# Substitutions in a nanobody against the ribosomal processing protease Prp

The target is Prp, a ribosomal processing cysteine protease from Leptotrichiaceae. The site combines a helical face, carrying both hydrophobic and charged side chains, with neighboring strands and a loop.

Target sequence: MINVLFKTSNSKILSFEIKGHANLSNLGTDIVCSAVSSTTLMTINGIIEILHLNPKYVIDEGYTLCDLSNTDVDKCQDFLKSYYVFIEELASEYPKNIKFKVMEV

Starting nanobody (VHH): AVQLQASGGGFVQPGGSLRLSCAASGFTSDLRVMGWFRQAPGKEREFVSAIILLIEVTYYADSVKGRFTISRDNSKNTVYLQMNSLRAEDTATYYCAAGNGTYAEFLENSDYWGQGTQVTVSS

Predicted complex (target, then binder):
Amino acid sequence: MINVLFKTSNSKILSFEIKGHANLSNLGTDIVCSAVSSTTLMTINGIIEILHLNPKYVIDEGYTLCDLSNTDVDKCQDFLKSYYVFIEELASEYPKNIKFKVMEV
Amino acid sequence: AVQLQASGGGFVQPGGSLRLSCAASGFTSDLRVMGWFRQAPGKEREFVSAIILLIEVTYYADSVKGRFTISRDNSKNTVYLQMNSLRAEDTATYYCAAGNGTYAEFLENSDYWGQGTQVTVSS
């Protein structure tokens, strides 16, 4: 089970958190896990390399956190909303493997 | 429970404009998506537009893109559908819908439905 949490305020995404692993098959061939990992890294790297920002983030096995509160969060919104929409749709396709939550803070 | 009240329908000439409103009341803190469907007589109900309330991401059916705009008020309890450049084929009963889940869940099976409001586009 992959648990996804987005935190929002005033129509802006402030942070996202990814916990756990998908249970479709073994982890080496799990398309759900690969889709989440790839889009997560693409989003974080886009913020760092394309937008030239320095978000606070952690990337560990089965855990990713990206917190934009220490940077210009307004500049990140196109990346973050694109990521949000993708993960939300992926969760709808794999409801037994991905739990999707959003929290207004 | 959540109650949805749609309003703003009416008669308009082709090329005209109307603005629909949908107000949510009751236990609204868990609402995530609100939007509009429509149904013409003898046809299946079809998706028109939706908005993800917390981040204001908007979705449109291809048939209404560029002519219709969905928005929300600051309370996140009321959504609006601005319908411009109306055509005869836009004639339908418009239904407000809302859900606590994802956009995909909203499209498949919305949790809450309002009463319809009639939109008639005729010369």

All structures and binding effects here are computed predictions, not experimental findings. Numbering is sequential along each chain and follows no antibody scheme.

At the start, the binder's CDR2 supplies most of the packing: Ile52 against target Tyr84, Leu54 against target Val102 and Glu104, Ile55 against target Thr8, Ile13 and Tyr84, Glu56 against target Ser11, and Val57 against target Lys81 and Val85. CDR3 meets target Glu88. Each trial modifies the working design, meaning the best so far, and is compared with it.

## Trial 1: threonine in place of Ile55, arginine in place of Glu56

For this variant, predicted affinity falls sharply. Ile55 had provided hydrophobic packing and a backbone hydrogen bond to target Lys81, while Glu56 lay against target Ser11. The variant cannot be placed reliably, and neither substitution can be blamed alone.

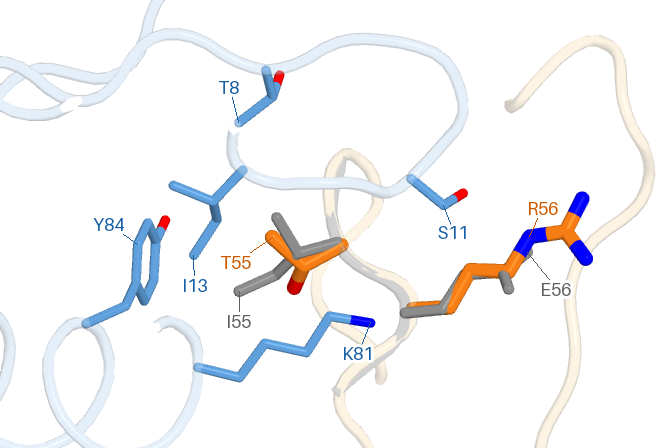
Thr55 and Arg56 overlaid on the earlier pose near target Ser11, Ile13 and Tyr84, with old side chains gray, new ones orange and target residues blue. The close-ups each come from a single predicted structure, whose polar contacts are dashed; the text counts only contacts that most of the models share.

## Trial 2: histidine in place of Leu54, aspartate in place of Ile55

Modelling this pair suggests much poorer binding. Both original side chains cover largely nonpolar target surface, and no dependable pose emerges without them. Burying polar groups there is probably costly, though the two effects are not separated.

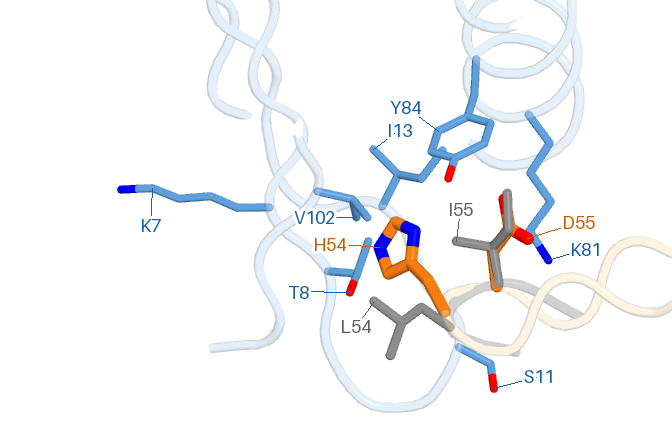
His54 and Asp55 overlaid on the earlier pose near target Thr8, Ile13, Tyr84 and Val102.

## Trial 3: threonine in place of Ile52

Predicted affinity is compromised. Ile52 rests on target Tyr84, whereas the smaller, more polar threonine finds no lasting partner. Binder Ile55 gains contact with target Ser11, but the framework loses Arg72's hydrogen bond to that serine and Lys76's salt bridge to target Glu104. Isoleucine may help seat the whole nanobody.

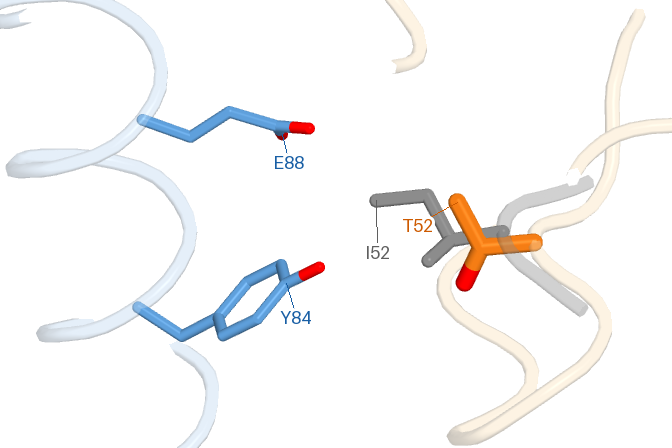
Threonine in place of Ile52, with target Tyr84 and Glu88.

## Trial 4: lysine in place of Arg32

This CDR1 substitution greatly improves predicted binding. Arginine only grazes target Val102, and lysine only grazes target Glu88. The gains lie elsewhere: binder Leu54 makes a backbone hydrogen bond to target Ser11, and binder Thr102 both contacts and hydrogen-bonds to target Glu89. The slimmer cation may let the neighboring loops settle. Lys32 joins the working design.

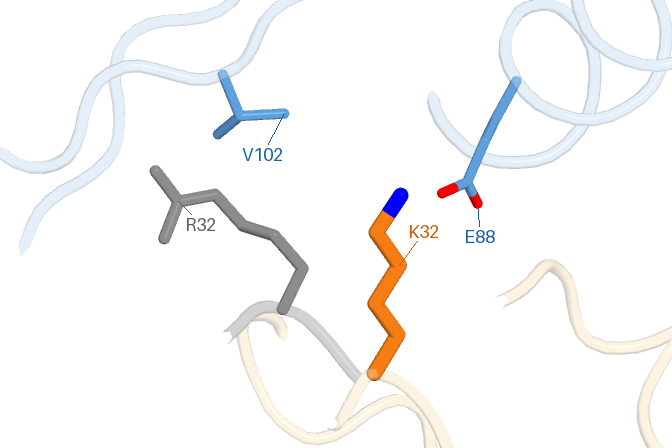
Lysine in place of Arg32, with target Glu88 and Val102.

## Trial 5: methionine in place of Ile55

Methionine at this CDR2 position is predicted to disfavor binding. Isoleucine now lies against target Lys81 and Tyr84. Methionine keeps the backbone bond to Lys81 and spreads across target Thr8, Ser11, Lys12, Ile13 and Tyr84, while binder Glu105 gains a hydrogen bond to target Ser92. However, binder Glu56 loses its hydrogen bond to Ser11, and the Lys76 salt bridge goes. The longer chain seems to gain reach at its neighbors' expense.

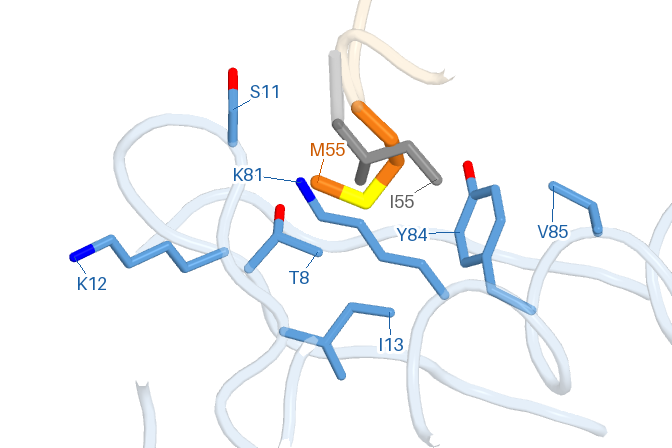
Methionine in place of Ile55, with target Thr8, Ser11, Lys12, Ile13, Lys81 and Tyr84.

## Trial 6: lysine in place of Tyr59

Computed affinity falls relative to the working design. Either residue merely brushes target Val85, so the effect looks indirect. Binder Lys32 gains packing against target Val102, but hydrogen bonds disappear from binder Leu54 and Arg72 to target Ser11, and from binder Thr102 to target Glu89.

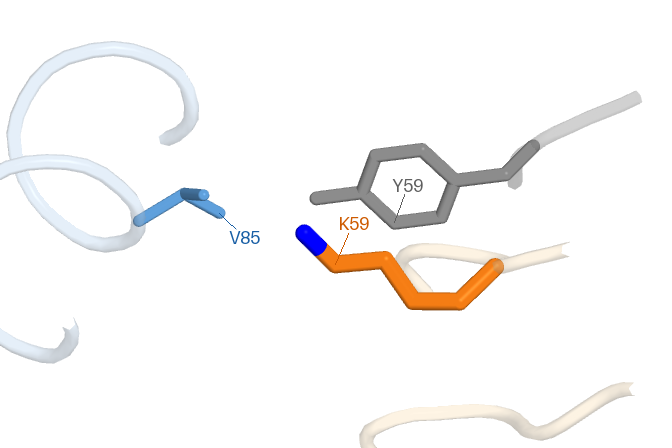
Lysine in place of Tyr59, with target Val85.

## Trial 7: phenylalanine in place of Tyr59

The calculation suggests essentially unchanged binding. The faint contact with target Val85 fades, and binder Glu105 gains a hydrogen bond to target Ser92. Taken with the lysine result, this hints that the ring matters more than its hydroxyl. The working design keeps tyrosine.

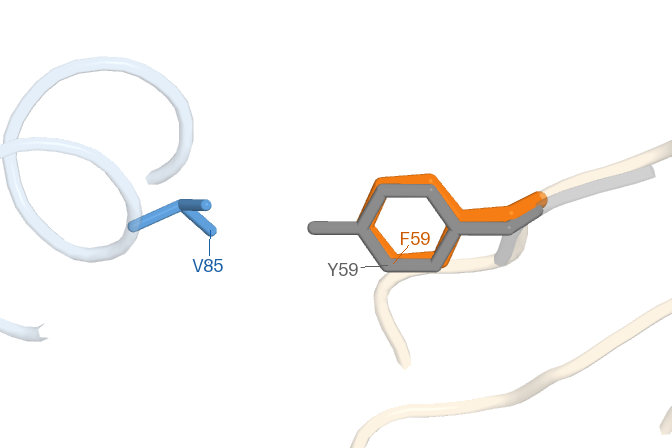
Phenylalanine in place of Tyr59, with target Val85.

## Trial 8: tyrosine in place of Ile55

Expected affinity is severely compromised. Isoleucine fits against target Lys81 and Tyr84, but the tyrosine variant has no trustworthy placement. A large, rigid ring is plausibly too much for this space.

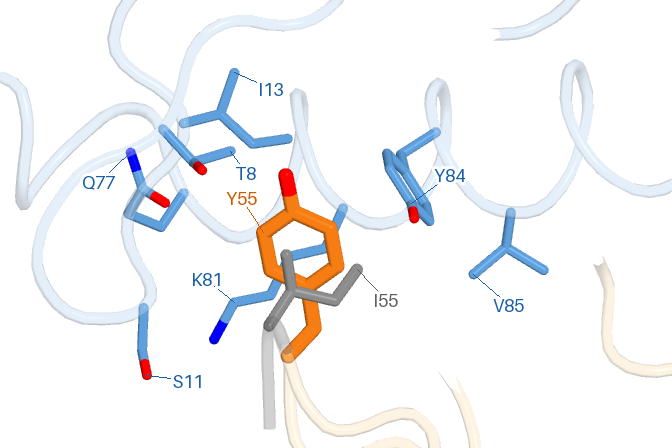
Tyrosine in place of Ile55, with target Ile13, Lys81 and Tyr84.

## Trial 9: histidine in place of Leu54

On its own, this substitution greatly weakens modelled binding. Histidine still meets target Val102 but lacks leucine's backbone bond to target Ser11. Binder Arg72 also lets go of Ser11, and target Glu89 loses packing from binder Thr102 and a backbone bond from binder Tyr103. A polar ring apparently suits this spot poorly enough to unsettle CDR3 too.

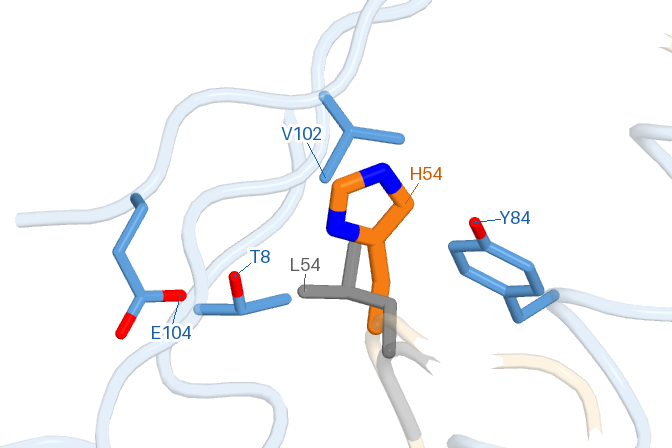
Histidine in place of Leu54, with target Thr8, Tyr84, Val102 and Glu104.

## Trial 10: histidine in place of Ala104

Histidine here in CDR3 is expected to disfavor binding. Alanine's backbone bond to target Glu89 gives way to a hydrogen bond with target Glu88 and packing against Glu88, Glu89 and Ser92. Binder Thr102 also bonds to Glu88. In CDR2, though, Leu54 loses target Ser11 and Val102, and Ile55 trades packing against target Lys81 for Thr8. The local gains may come from a shift that pulls CDR2 out of position.

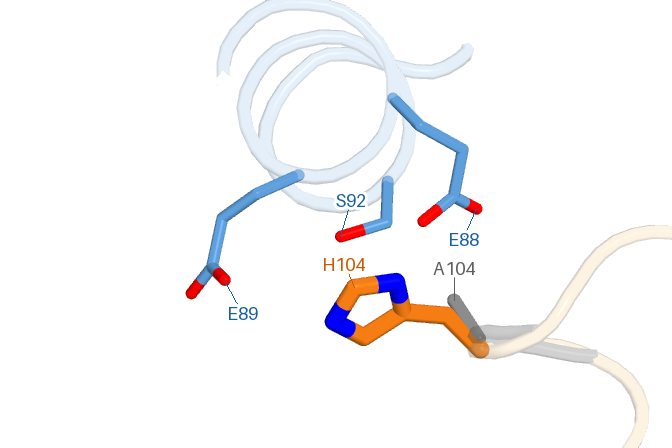
Histidine in place of Ala104, with the old binder overlaid on the new pose near target Glu88, Glu89 and Ser92.

## Trial 11: leucine in place of Glu56

Predicted affinity drops steeply for this variant. Leucine still touches target Ser11, but its side chain cannot reproduce glutamate's hydrogen bond. Binder Leu54 also loses its hold on target Ser11 and Val102, and binder Thr102 its bond to target Glu89. This target loop appears to need a polar partner.

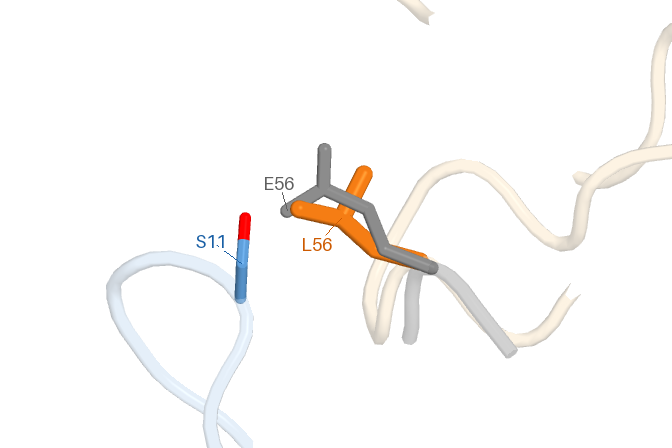
Leucine in place of Glu56, with target Ser11.

## Trial 12: asparagine in place of Thr102

The prediction points to poorer binding. Threonine lies against target Glu88 and Glu89 and hydrogen-bonds to the latter. Asparagine keeps the Glu88 contact but bonds to target Ser92 instead. Backbone bonds vanish from binder Tyr103 and Ala104 to Glu89, and from binder Leu54 to target Ser11, which is likely a poor exchange.

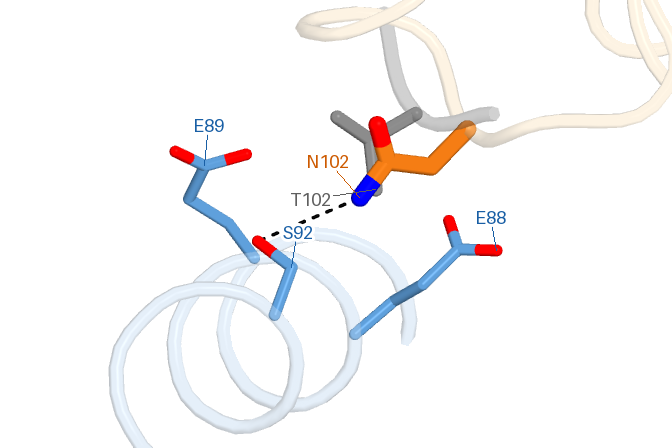
Asparagine in place of Thr102, with target Glu88, Glu89 and Ser92.

## Trial 13: serine in place of Ile55

Modelled affinity is badly compromised. No reliable pose remains to compare with isoleucine's packing against target Lys81 and Tyr84. Serine is probably too small and polar to fill that role, so reducing bulk here fares no better than adding it.

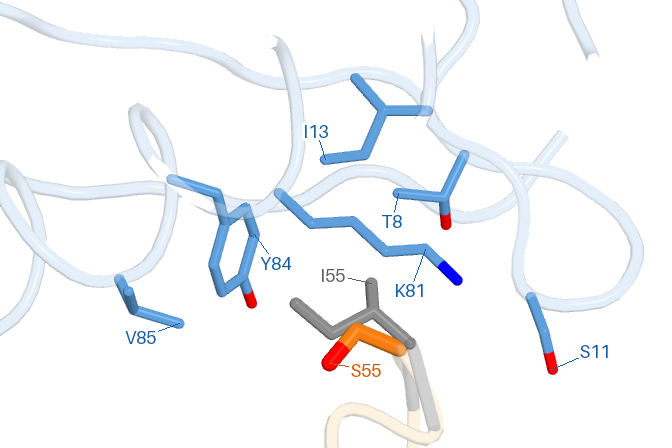
Serine in place of Ile55, overlaid on the earlier pose near target Ile13, Lys81 and Tyr84.

## Trial 14: lysine in place of Thr102

Lysine greatly weakens predicted binding. A positive charge might seem ideal where threonine meets target Glu88 and Glu89, yet the variant yields no convincing pose, leaving no new contacts to explain the result. The position may have room only for a compact side chain.

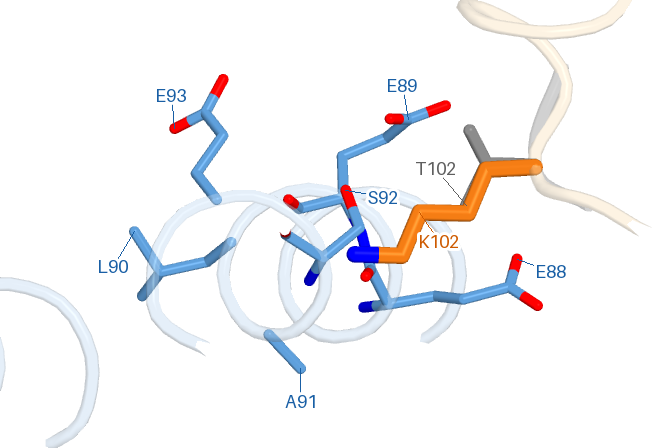
Lysine in place of Thr102, overlaid on the earlier pose near target Glu88, Glu89 and Ser92.

## Trial 15: isoleucine in place of Leu54, proline in place of Ser110

Together, these substitutions are predicted to favor binding. Ile54 stays against target Val102 without leucine's backbone bond to target Ser11, and binder Val57 loses target Val85. Neither serine nor proline at 110 makes a persistent target contact. The contacts therefore do not explain the gain. Both new residues could stiffen their loops, but neither can be credited alone. Both enter the working design.

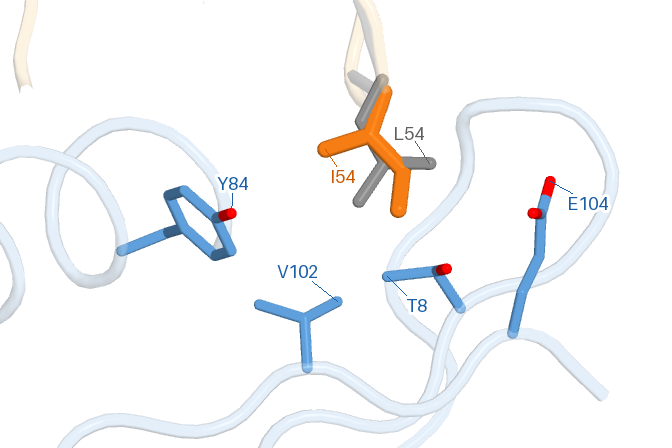
Isoleucine in place of Leu54, with target Thr8, Tyr84, Val102 and Glu104.

## Trial 16: arginine in place of Ala104

Computed affinity rises over that of the working design. Arginine preserves alanine's backbone bond to target Glu89 and adds packing against the same residue, without the losses elsewhere seen with histidine. A flexible cation plausibly suits this acidic stretch of helix, although no salt bridge is seen. Arg104 is carried forward.

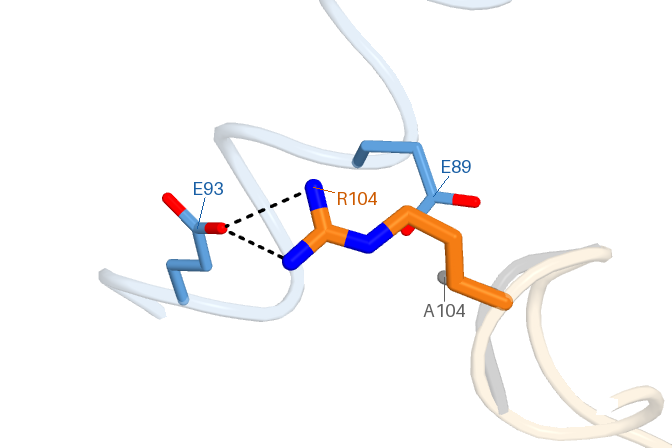
Arginine in place of Ala104, with target Glu89 and Glu93.

## Trial 17: tyrosine in place of Ile55, histidine in place of Glu56

Modelling suggests far poorer binding for this pair. Ile55 had nestled against target Ile13, Lys81 and Tyr84, with Glu56 hydrogen-bonded to target Ser11. The variant's placement is uncertain. Tyrosine alone was already very damaging, so histidine's share is unknown.

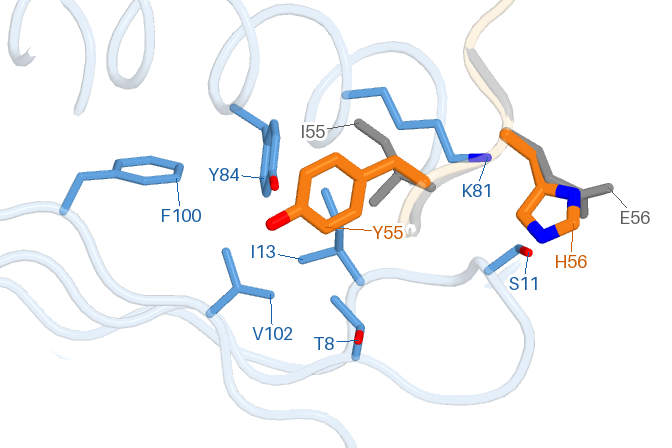
Tyr55 and His56 overlaid on the earlier pose near target Ser11, Ile13, Lys81 and Tyr84.

## The resulting design

The highest-ranked variant comes from trial 16 and carries Lys32, Ile54, Arg104 and Pro110. It is predicted to bind far better than the start, with a confidently modelled interface.

Final sequence: AVQLQASGGGFVQPGGSLRLSCAASGFTSDLKVMGWFRQAPGKEREFVSAIILIIEVTYYADSVKGRFTISRDNSKNTVYLQMNSLRAEDTATYYCAAGNGTYREFLENPDYWGQGTQVTVSS

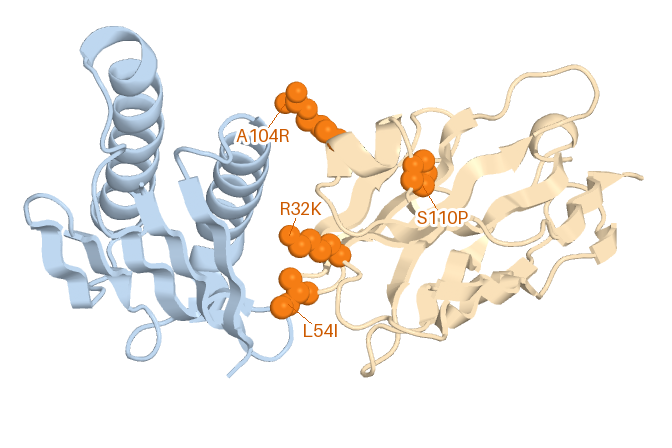
The whole final complex, with the target pale blue, the binder pale orange and side chains that differ from the start as orange spheres.

## What this target wants from a binder

The predictions favor branched aliphatic side chains in CDR2. Ile55, against target Ile13, Lys81 and Tyr84, outranks every replacement tried. Position 54 suits isoleucine or leucine against target Val102, and position 52 prefers isoleucine to threonine. Polar contacts border this patch: binder Glu56 and Arg72 hydrogen-bond to target Ser11, and binder Lys76 pairs with target Glu104.

Along the acidic part of the helix, the models favor a compact threonine at binder position 102 and arginine at 104, both engaging target Glu89. At the margins, they prefer lysine to arginine at 32 and an aromatic ring to lysine at 59.

They argue against small polar or bulky residues at 55, histidine at 54 or 104, leucine at 56, and asparagine or lysine at 102. Judge each substitution across the whole interface, because extra contacts at one position can accompany losses elsewhere and weaker predicted binding.